The target is a bacterial methylated-DNA--protein-cysteine methyltransferase, a DNA repair enzyme that transfers alkyl groups from damaged bases to one of its own cysteines.

Target sequence: MKADITYARMDSPVGPLWVATTEMGICAVGLGIGQPEAFFAWLARHIAPEPPREDAETLALALAQLREYFSRIRRAFDLPLDVRGTAFQKAVWAEVARIPYGTTTTYSKIAQRIGRPGAARAVGAAVGANPLPILIPCHRVIGVGGSLTGYGGGLEVKAALLRLEGTLQRTPPHRGLGDAERHEIDFRA

The site centers on a helical stretch of the target running from E57 to E68, with the nonpolar A60, L61 and A64 among its polar residues. Beside it lie the strand residues T21 and I26 and a loop carrying D78, L79 and P80. The binder is a nanobody, numbered sequentially along its chain rather than by an antibody scheme.

Starting design: QVQLVESGGGLVQAGDSLRLSCAASGLTFSDYSMGWFRQAPGREREFVASISGDGSTTYGTDSVKGRFAISRDNAKNTMYLQMNSLKPEDTAVYYCAARDSNKRKLKWRYWGQGTQVTVSS

This is the structural model for those sequences.
């Protein structure tokens, strides 16, 4: 029997999101630039070549929890996940999943925690390949000195998620250049 | 055999209240998260609200938040939707649904036949 993949779309303050599930759990979230094309391509390559079926009913709980997260009333998710990746990627993502809401860590600290000190560049590649942004909170991994490097959904999305969680100050509104700006929420640092 | 049977629908005026019931049989009710969905004519069926197996956690869509309240009575194998401050846009067939949350399934496996709610202006 072929894998039965379903998905749904929602709007969010960081742009449209796509969420997909198998019978085992949520397997992909599409967020940021290059979506939904990268999301569907990832599913075809890593889960099943058949196109997934749109089914907002199956995804209703996942979408509800994501809405609560963006409304800042949910800080952790209670959803089954179907995490697909190499052993190294899964080790990295397991450490990422432990980063508390409203905090950050560095790539080198993750490398150290997985027993691979000096592997910060490889950790960065694994963080960027995270198929489940937000649910596996890769936006909470930053460079030494606070730089916002290495996010698969784009650096503007990473900054917006950190502002939502209260780890970055909101940039004041700027007239005349606002066409490229997203809606921003003032977060306490 | 699992059955979900909705009741309590009807025709009301804007601003009125209704209480929907969903009676469940053929399952261990507390193992299931229960949900309400609705379908207006010509539209896709949409999520309204859900409640965890033990009743401790609820979710609701933004358009009904503050107006609708979901509850359950596990001794009676029944879920409820209290609908207050009804608006014409709440007009739909309302469906009860169940998913096996004890086994962490996301798919809503069991569905009722639906009950019509019509809100006139």
């Amino acid at each position: 029997m072929k894998a039965d993949i379903t998905y749904a779309r929602m709007d969010s303050p960081v742009g449209p999101l796509w969420v997909a599930t198998t019978e085992m759990g949520i397997c992909a979230v599409g967020l940021g630039i290059g979506q939904p094309e990268a999301f569907f391509a990832w599913l075809a390559r890593h889960i099943a070549p058949e196109p997934p079926r749109e089914d907002a009913e199956t995804l209703a709980l996942a979408l509800a929890q994501l809405r609560e997260y963006f409304s800042r009333i949910r800080r952790a998710f209670d959803l089954p996940l179907d995490v697909r990746g190499t052993a190294f990627q899964k080790a990295v993502w397991a450490e990422v999943a432990r980063i508390p809401y409203g905090t950050t860590t560095t790539y080198s600290k993750i490398a150290q925690r997985i027993g691979r000190p000096g592997a910060a560049r490889a950790v960065g590649a694994a963080v960027g390949a995270n198929p489940l942004p937000i649910l596996i909170p890769c936006h909470r991994v930053i460079g030494v000195g606070g730089s916002l490097t290495g996010y698969g959904g784009g650096l503007e999305v990473k900054a917006a998620l950190l502002r939502l969680e209260g780890t970055l100050q909101r940039t004041p509104p700027h007239r005349g250049l606002g066409d490229a700006e997203r809606h921003e929420i003032d977060f306490r640092a | 055999q699992v059955q979900l049977v909705e009741s309590g629908g009807g025709l009301v005026q804007a601003g009125d209240s209704l209480r929907l019931s969903c009676a469940a049989s053929g399952l261990t009710f507390s193992d299931y998260s229960m949900g309400w969905f609705r379908q207006a004519p010509g539209r896709e069926r949409e999520f309204v609200a859900s409640i965890s197996g033990d009743g401790s956690t609820t979710y609701g869509t933004d358009s009904v938040k503050g107006r609708f309240a979901i509850s359950r009575d596990n001794a009676k194998n029944t879920m409820y939707l209290q609908m207050n401050s009804l608006k014409p846009e709440d007009t739909a067939v309302y469906y009860c649904a169940a998913r096996d949350s004890n086994k962490r399934k996301l798919k809503w496996r069991y569905w009722g036949q639906g009950t019509q709610v019509t809100v006139s202006s």

At the outset, the binder's framework residues F37 and W111 rest against target E57, R45 forms a salt bridge with it, and F47 covers target A60. Y59 in CDR2 lies along the helix. From CDR3, R104 and L106 reach the target's loop and strands, while W108 hydrogen-bonds to the backbone of target E57.

All structures and binding outcomes described here come from computation, not experiment. Each round makes substitutions in the working design, the best so far, and is judged against it.

## Round 1: Y59W/L106I

The substitutions Y59W/L106I are expected to reduce affinity sharply. In the starting design, binder Y59 lies against target L61, A64, Q65 and E68 and hydrogen-bonds to Q65, while binder L106 meets target T21, I26 and P80. Tryptophan is bulkier than tyrosine and lacks its hydroxyl, and isoleucine branches closer to the backbone than leucine. Either could disturb the fit, but the variant cannot be placed reliably on the target, so its contacts are unknown. Neither change is kept.

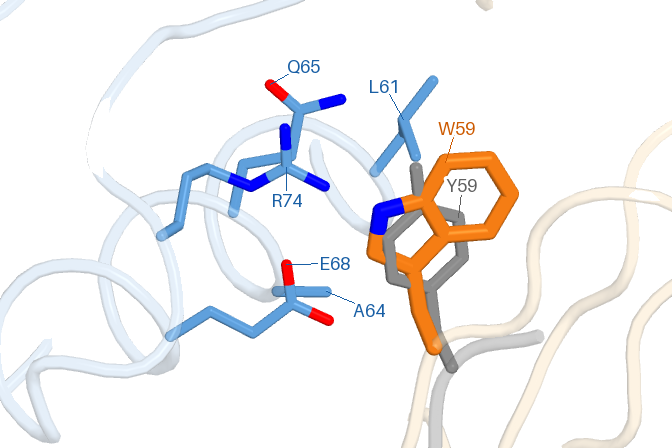
Y59W near target L61, A64, Q65 and E68, with the old side chain in gray, the new one in orange and target residues in blue. Only one of the repeated predictions is pictured each time, with dashes for its possible hydrogen bonds; the text goes by what most predictions agree on, which may be fewer bonds.

## Round 2: L106F/K107N

With L106F/K107N, predicted affinity falls steeply. Binder K107 only grazes target T58, so asparagine gives up a positive charge but little direct contact. Phenylalanine puts a rigid ring where binder L106 fits against target T21, I26 and P80. Crowding is plausible, although no dependable binding geometry emerges and the two effects cannot be separated. The starting design stays.

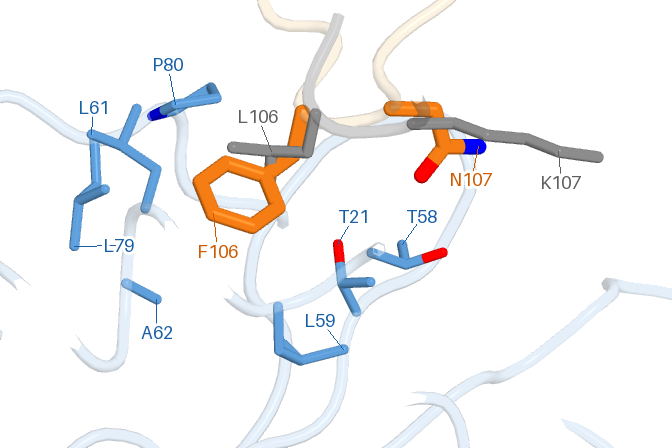
L106F/K107N with target residues including T21, T58, L61 and P80.

## Round 3: T58R/Y59F

T58R/Y59F in CDR2 is predicted to impair binding severely. Binder T58 has only marginal contact with target E68. An arginine might in principle pair with that glutamate, but the model yields no trustworthy complex to support this. Phenylalanine keeps the ring of binder Y59 while removing the hydroxyl available to bond with target Q65. That loss, or the length and charge of arginine, could be responsible. Both substitutions are discarded.

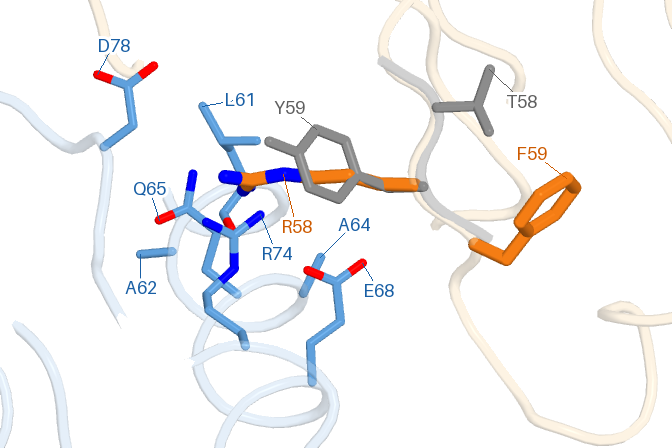
T58R/Y59F laid onto the earlier design's pose, near target L61, A64, Q65 and E68.

## Round 4: S101D/N102I

Predicted affinity rises with S101D/N102I. Neither CDR3 position holds a consistent contact with the target before or after, so contacts do not explain the gain. A new negative charge and a branched nonpolar side chain might influence the shape of the loop that presents binder R104 and L106, but this is conjecture. The pair enters the working design.

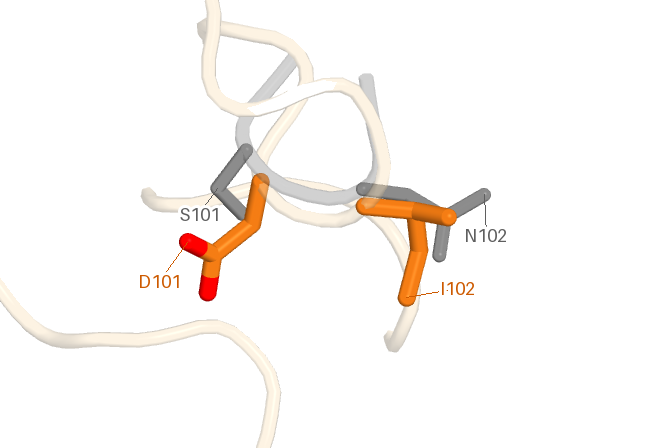
S101D/N102I, with no target residue close enough to be drawn.

## Round 5: L106F

On its own, L106F is expected to reduce affinity greatly. Leucine at this binder position nestles against target T21, I26 and P80, whereas the phenylalanine variant finds no well-defined placement. This change is therefore enough to do the damage without K107N. Since both side chains are hydrophobic, the likely problem is shape: a broad, flat ring may not fit where leucine does. L106 is retained.

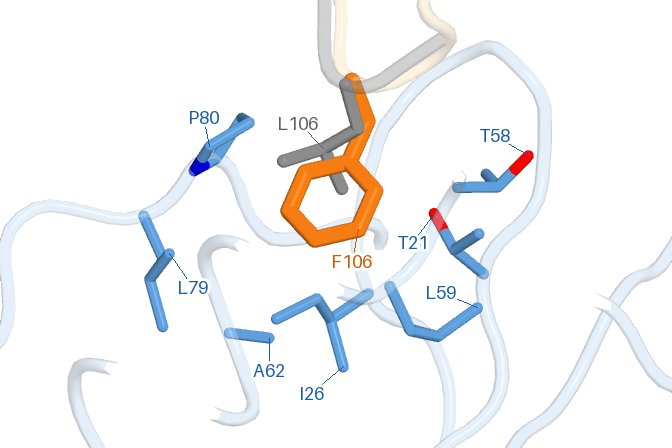
L106F with target residues including T21, I26, L79 and P80.

## Round 6: S33A/D54S

The pair S33A/D54S is predicted to improve binding. Binder positions 33 in CDR1 and 54 in CDR2 make no lasting contact with the target in either form. Elsewhere, however, binder L106 gains contact with target L61, while binder R99 ceases to rest against it. Pairing two leucines suits this nonpolar part of the helix, so a small rearrangement may underlie the gain. Neither substitution can be credited alone, and both are carried forward.

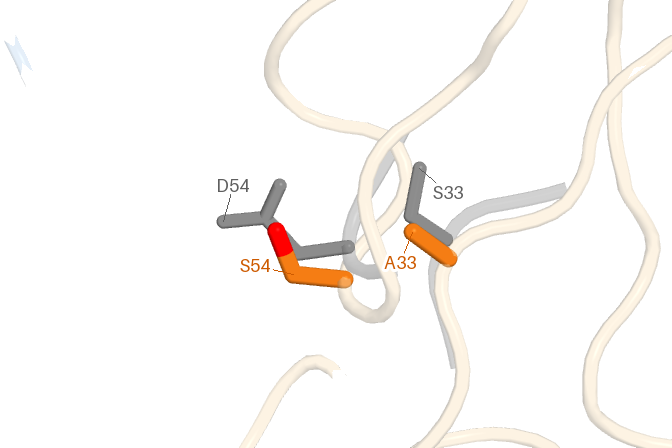
S33A/D54S, with no target residue near enough to be shown.

## Round 7: R104G/L106F

A large fall in predicted affinity follows R104G/L106F. Binder R104 forms a salt bridge with target D78, hydrogen-bonds to the backbone of L79 and leans against P80. Glycine has no side chain to offer this loop and also makes CDR3 more flexible. The variant's position on the target is uncertain, and because L106F is already damaging alone, the cost of losing the arginine cannot be read from this result. The working design is unchanged.

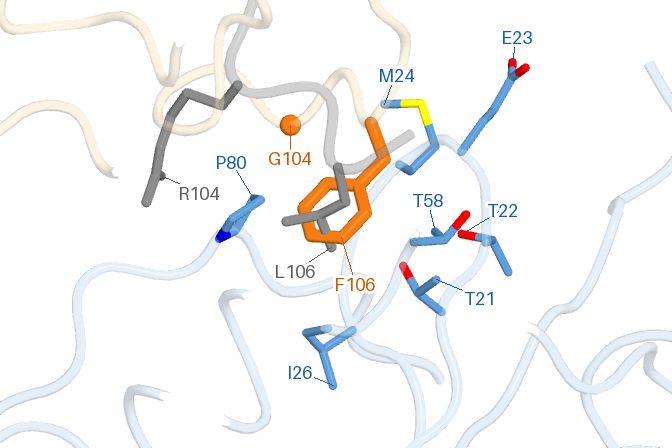
R104G/L106F with target residues including T21, E23, I26 and P80.

## Round 8: Y59A/R104V

Y59A/R104V is expected to reduce affinity substantially. Alanine removes the ring that binder Y59 lays along target L61, A64, Q65 and E68. Valine is too short to reproduce the reach of binder R104 and has no charge to pair with target D78. Two separate parts of the interface are thus trimmed at once, which may be why no credible complex results. The pair is dropped.

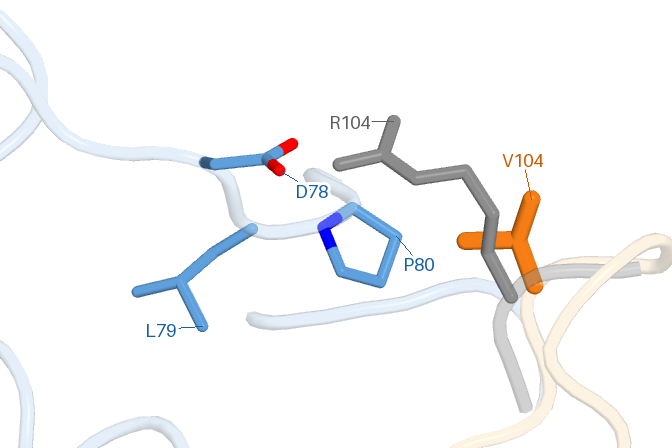
R104V laid onto the earlier design's pose, beside target D78, L79 and P80.

## Round 9: S54D/T57A

S54D/T57A leaves predicted affinity about the same. Neither CDR2 position engages the target consistently, before or after. Restoring aspartate at binder position 54 without a clear cost hints that S33A mattered more in round 6, but T57A could be masking an effect. The working design keeps S54 and T57.

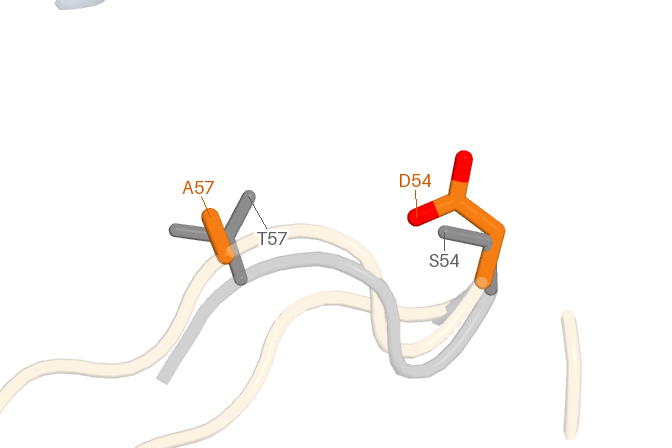
S54D/T57A, with no target residue within drawing range.

## Round 10: T58I

The substitution T58I is expected to enhance affinity. Where binder T58 only brushed target E68, isoleucine lies against target L61, A64, Q65 and E68. Like threonine, it branches at the beta carbon, but it is larger and wholly nonpolar. It probably helps by covering L61 and A64 together with the hydrocarbon portions of Q65 and E68, which shows how even polar helix residues can offer a surface for hydrophobic contact. Made alone, this substitution earns the credit, and it joins the working design.

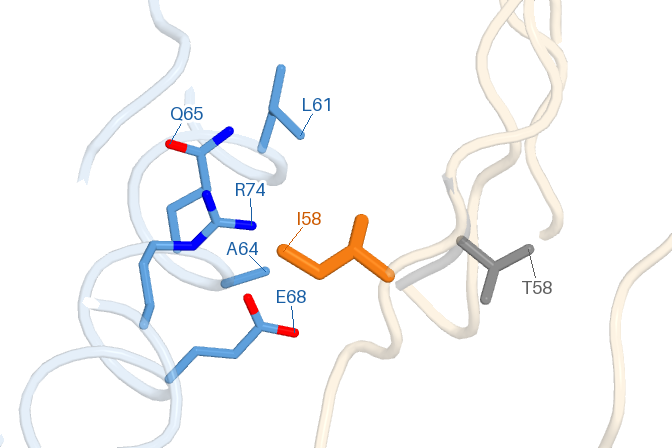
T58I beside target L61, A64, Q65 and E68.

## Round 11: S50R/R104T

Predicted affinity falls markedly with S50R/R104T. Binder S50 sits at the edge of contact with target L61, where a long, charged arginine may be hard to accommodate. Threonine at binder position 104 can form hydrogen bonds, but it lacks the length and charge with which arginine engages target D78 and L79. No reliable model of the complex is available to distinguish these explanations. Neither change is adopted.

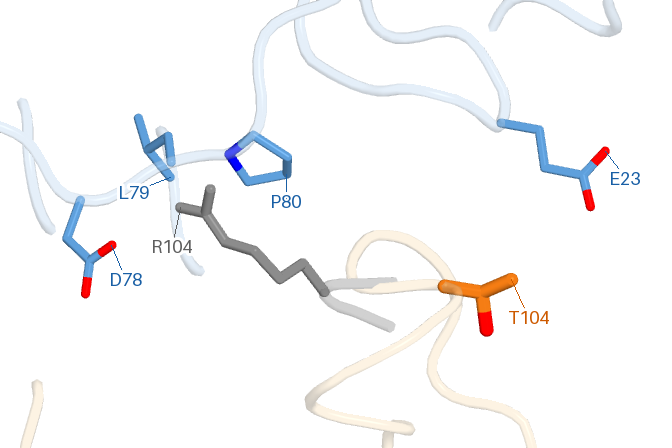
R104T laid onto the earlier design's pose, near target E23, D78, L79 and P80.

## Round 12: L106I

L106I alone is predicted to impair binding considerably. Leucine at binder position 106 touches target T21, I26, L61 and P80. Isoleucine keeps P80 and picks up target T58, but loses both strand residues and L61. The two side chains are isomers, so the difference points to geometry: leucine branches farther from the backbone and seems better able to reach into this nonpolar patch. The same substitution may have contributed to the result in round 1. Leucine stays.

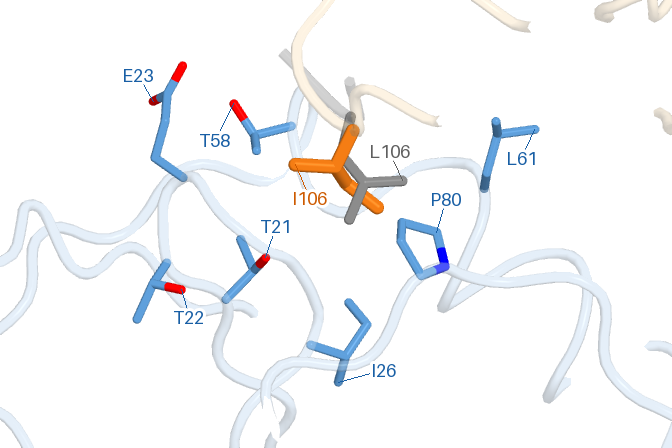
L106I with target residues including T21, I26, T58, L61 and P80.

## Round 13: R99G/L106P

For R99G/L106P, the fall in predicted affinity is large. Binder R99 has only a slight contact with target L61, whereas binder L106 spans target T21, I26, L61 and P80. Proline cannot match leucine's reach and restricts the backbone, while glycine loosens it. Either might reshape CDR3, and the variant settles into no convincing arrangement with the target. Both are set aside.

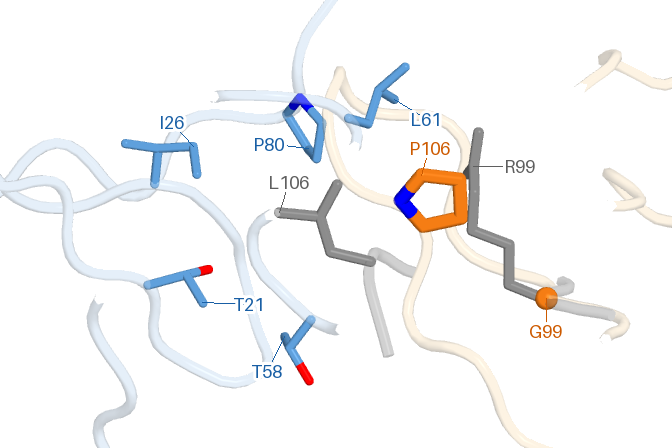
R99G/L106P laid onto the earlier design's pose, near target T21, I26, L61 and P80.

## Round 14: R104N/L106D

R104N/L106D is expected to reduce affinity drastically. Asparagine cannot replace the salt bridge from binder R104 to target D78. Aspartate brings a negative charge to the largely nonpolar patch occupied by binder L106, where shedding its surrounding water would be costly. These are inferences from the old contacts, since the new ones cannot be modelled with confidence. R104 and L106 remain.

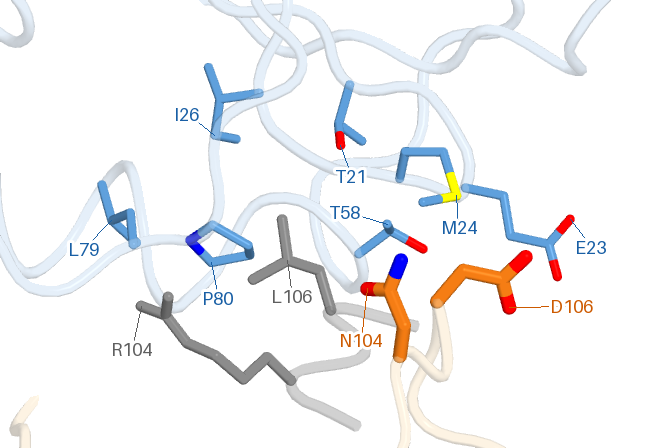
R104N/L106D laid onto the earlier design's pose, with target residues including T21, I26, L79 and P80.

## Round 15: R99M

R99M is predicted to impair binding strongly. Binder R99 merely skims target L61, and methionine might seem a suitable neighbor for a leucine, yet the variant has no dependable placement. The contacts do not account for so large an effect. Arginine may support the conformation of CDR3 or contribute through its charge. It is retained.

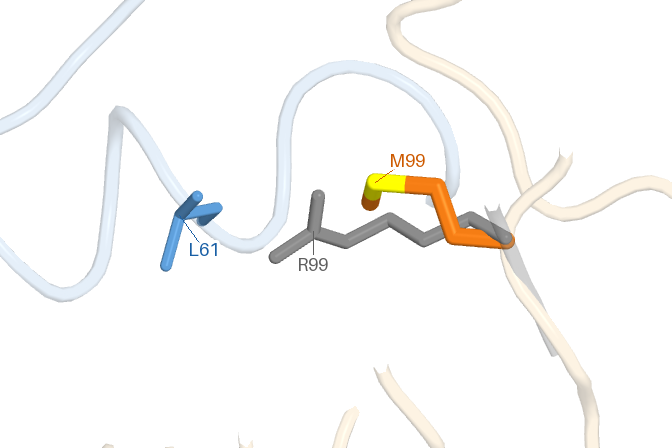
R99M laid onto the earlier design's pose, beside target L61.

## The final design

The best design is the one reached in round 10, carrying S33A/D54S/T58I/S101D/N102I. Its predicted affinity is far higher than that of the starting design, and its interface is modelled with confidence.

Final design: QVQLVESGGGLVQAGDSLRLSCAASGLTFSDYAMGWFRQAPGREREFVASISGSGSTIYGTDSVKGRFAISRDNAKNTMYLQMNSLKPEDTAVYYCAARDDIKRKLKWRYWGQGTQVTVSS

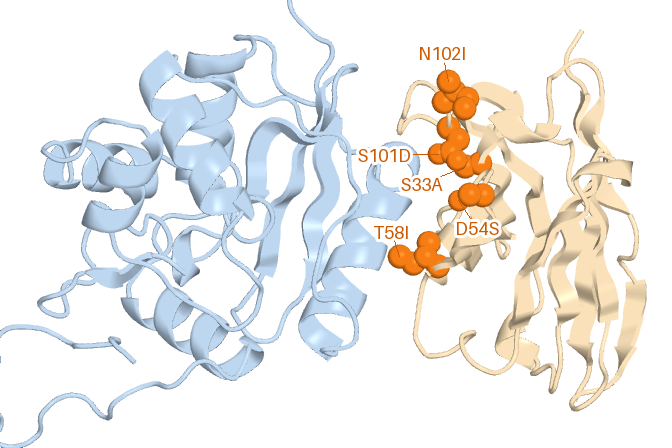
The whole final complex, with the target in pale blue, the binder in pale orange and the side chains that differ from the start as orange spheres.

## What this target favors

Along the helix, the predictions favor a branched nonpolar side chain at binder position 58. I58 covers target L61, A64, Q65 and E68, the surface first occupied by binder Y59, which is no longer among the final contacts. Every variant replacing Y59 fares poorly, though always with a second change and before I58 is present.

The binder's framework, untested by substitution, supplies further contacts. F37, F47 and W111 lay aromatic rings against target E57, A60 and A64, and R45 forms a salt bridge with E57. Binder G60 hydrogen-bonds through its backbone to target R67, and CDR3 residue W108 bonds to the backbone of target E57.

In CDR3, the predictions favor leucine at 106 against target T21, I26, L61 and P80, and argue against even phenylalanine or isoleucine. Proline and aspartate also appear only in much poorer variants. A long, positive side chain suits binder position 104, facing target D78 and the L79 backbone, although R104 is never replaced alone. Binder K107 lies near the like-charged target R53, a possible repulsion whose cost is unknown.

Finally, the predictions favor keeping binder R99 despite its slight contact, along with the pairs S33A/D54S and S101D/N102I, which appear to act indirectly. The changes to avoid are those that alter the shape of L106, remove the arginines at 99 and 104, or, more tentatively, crowd the target helix with arginine at binder position 50 or 58.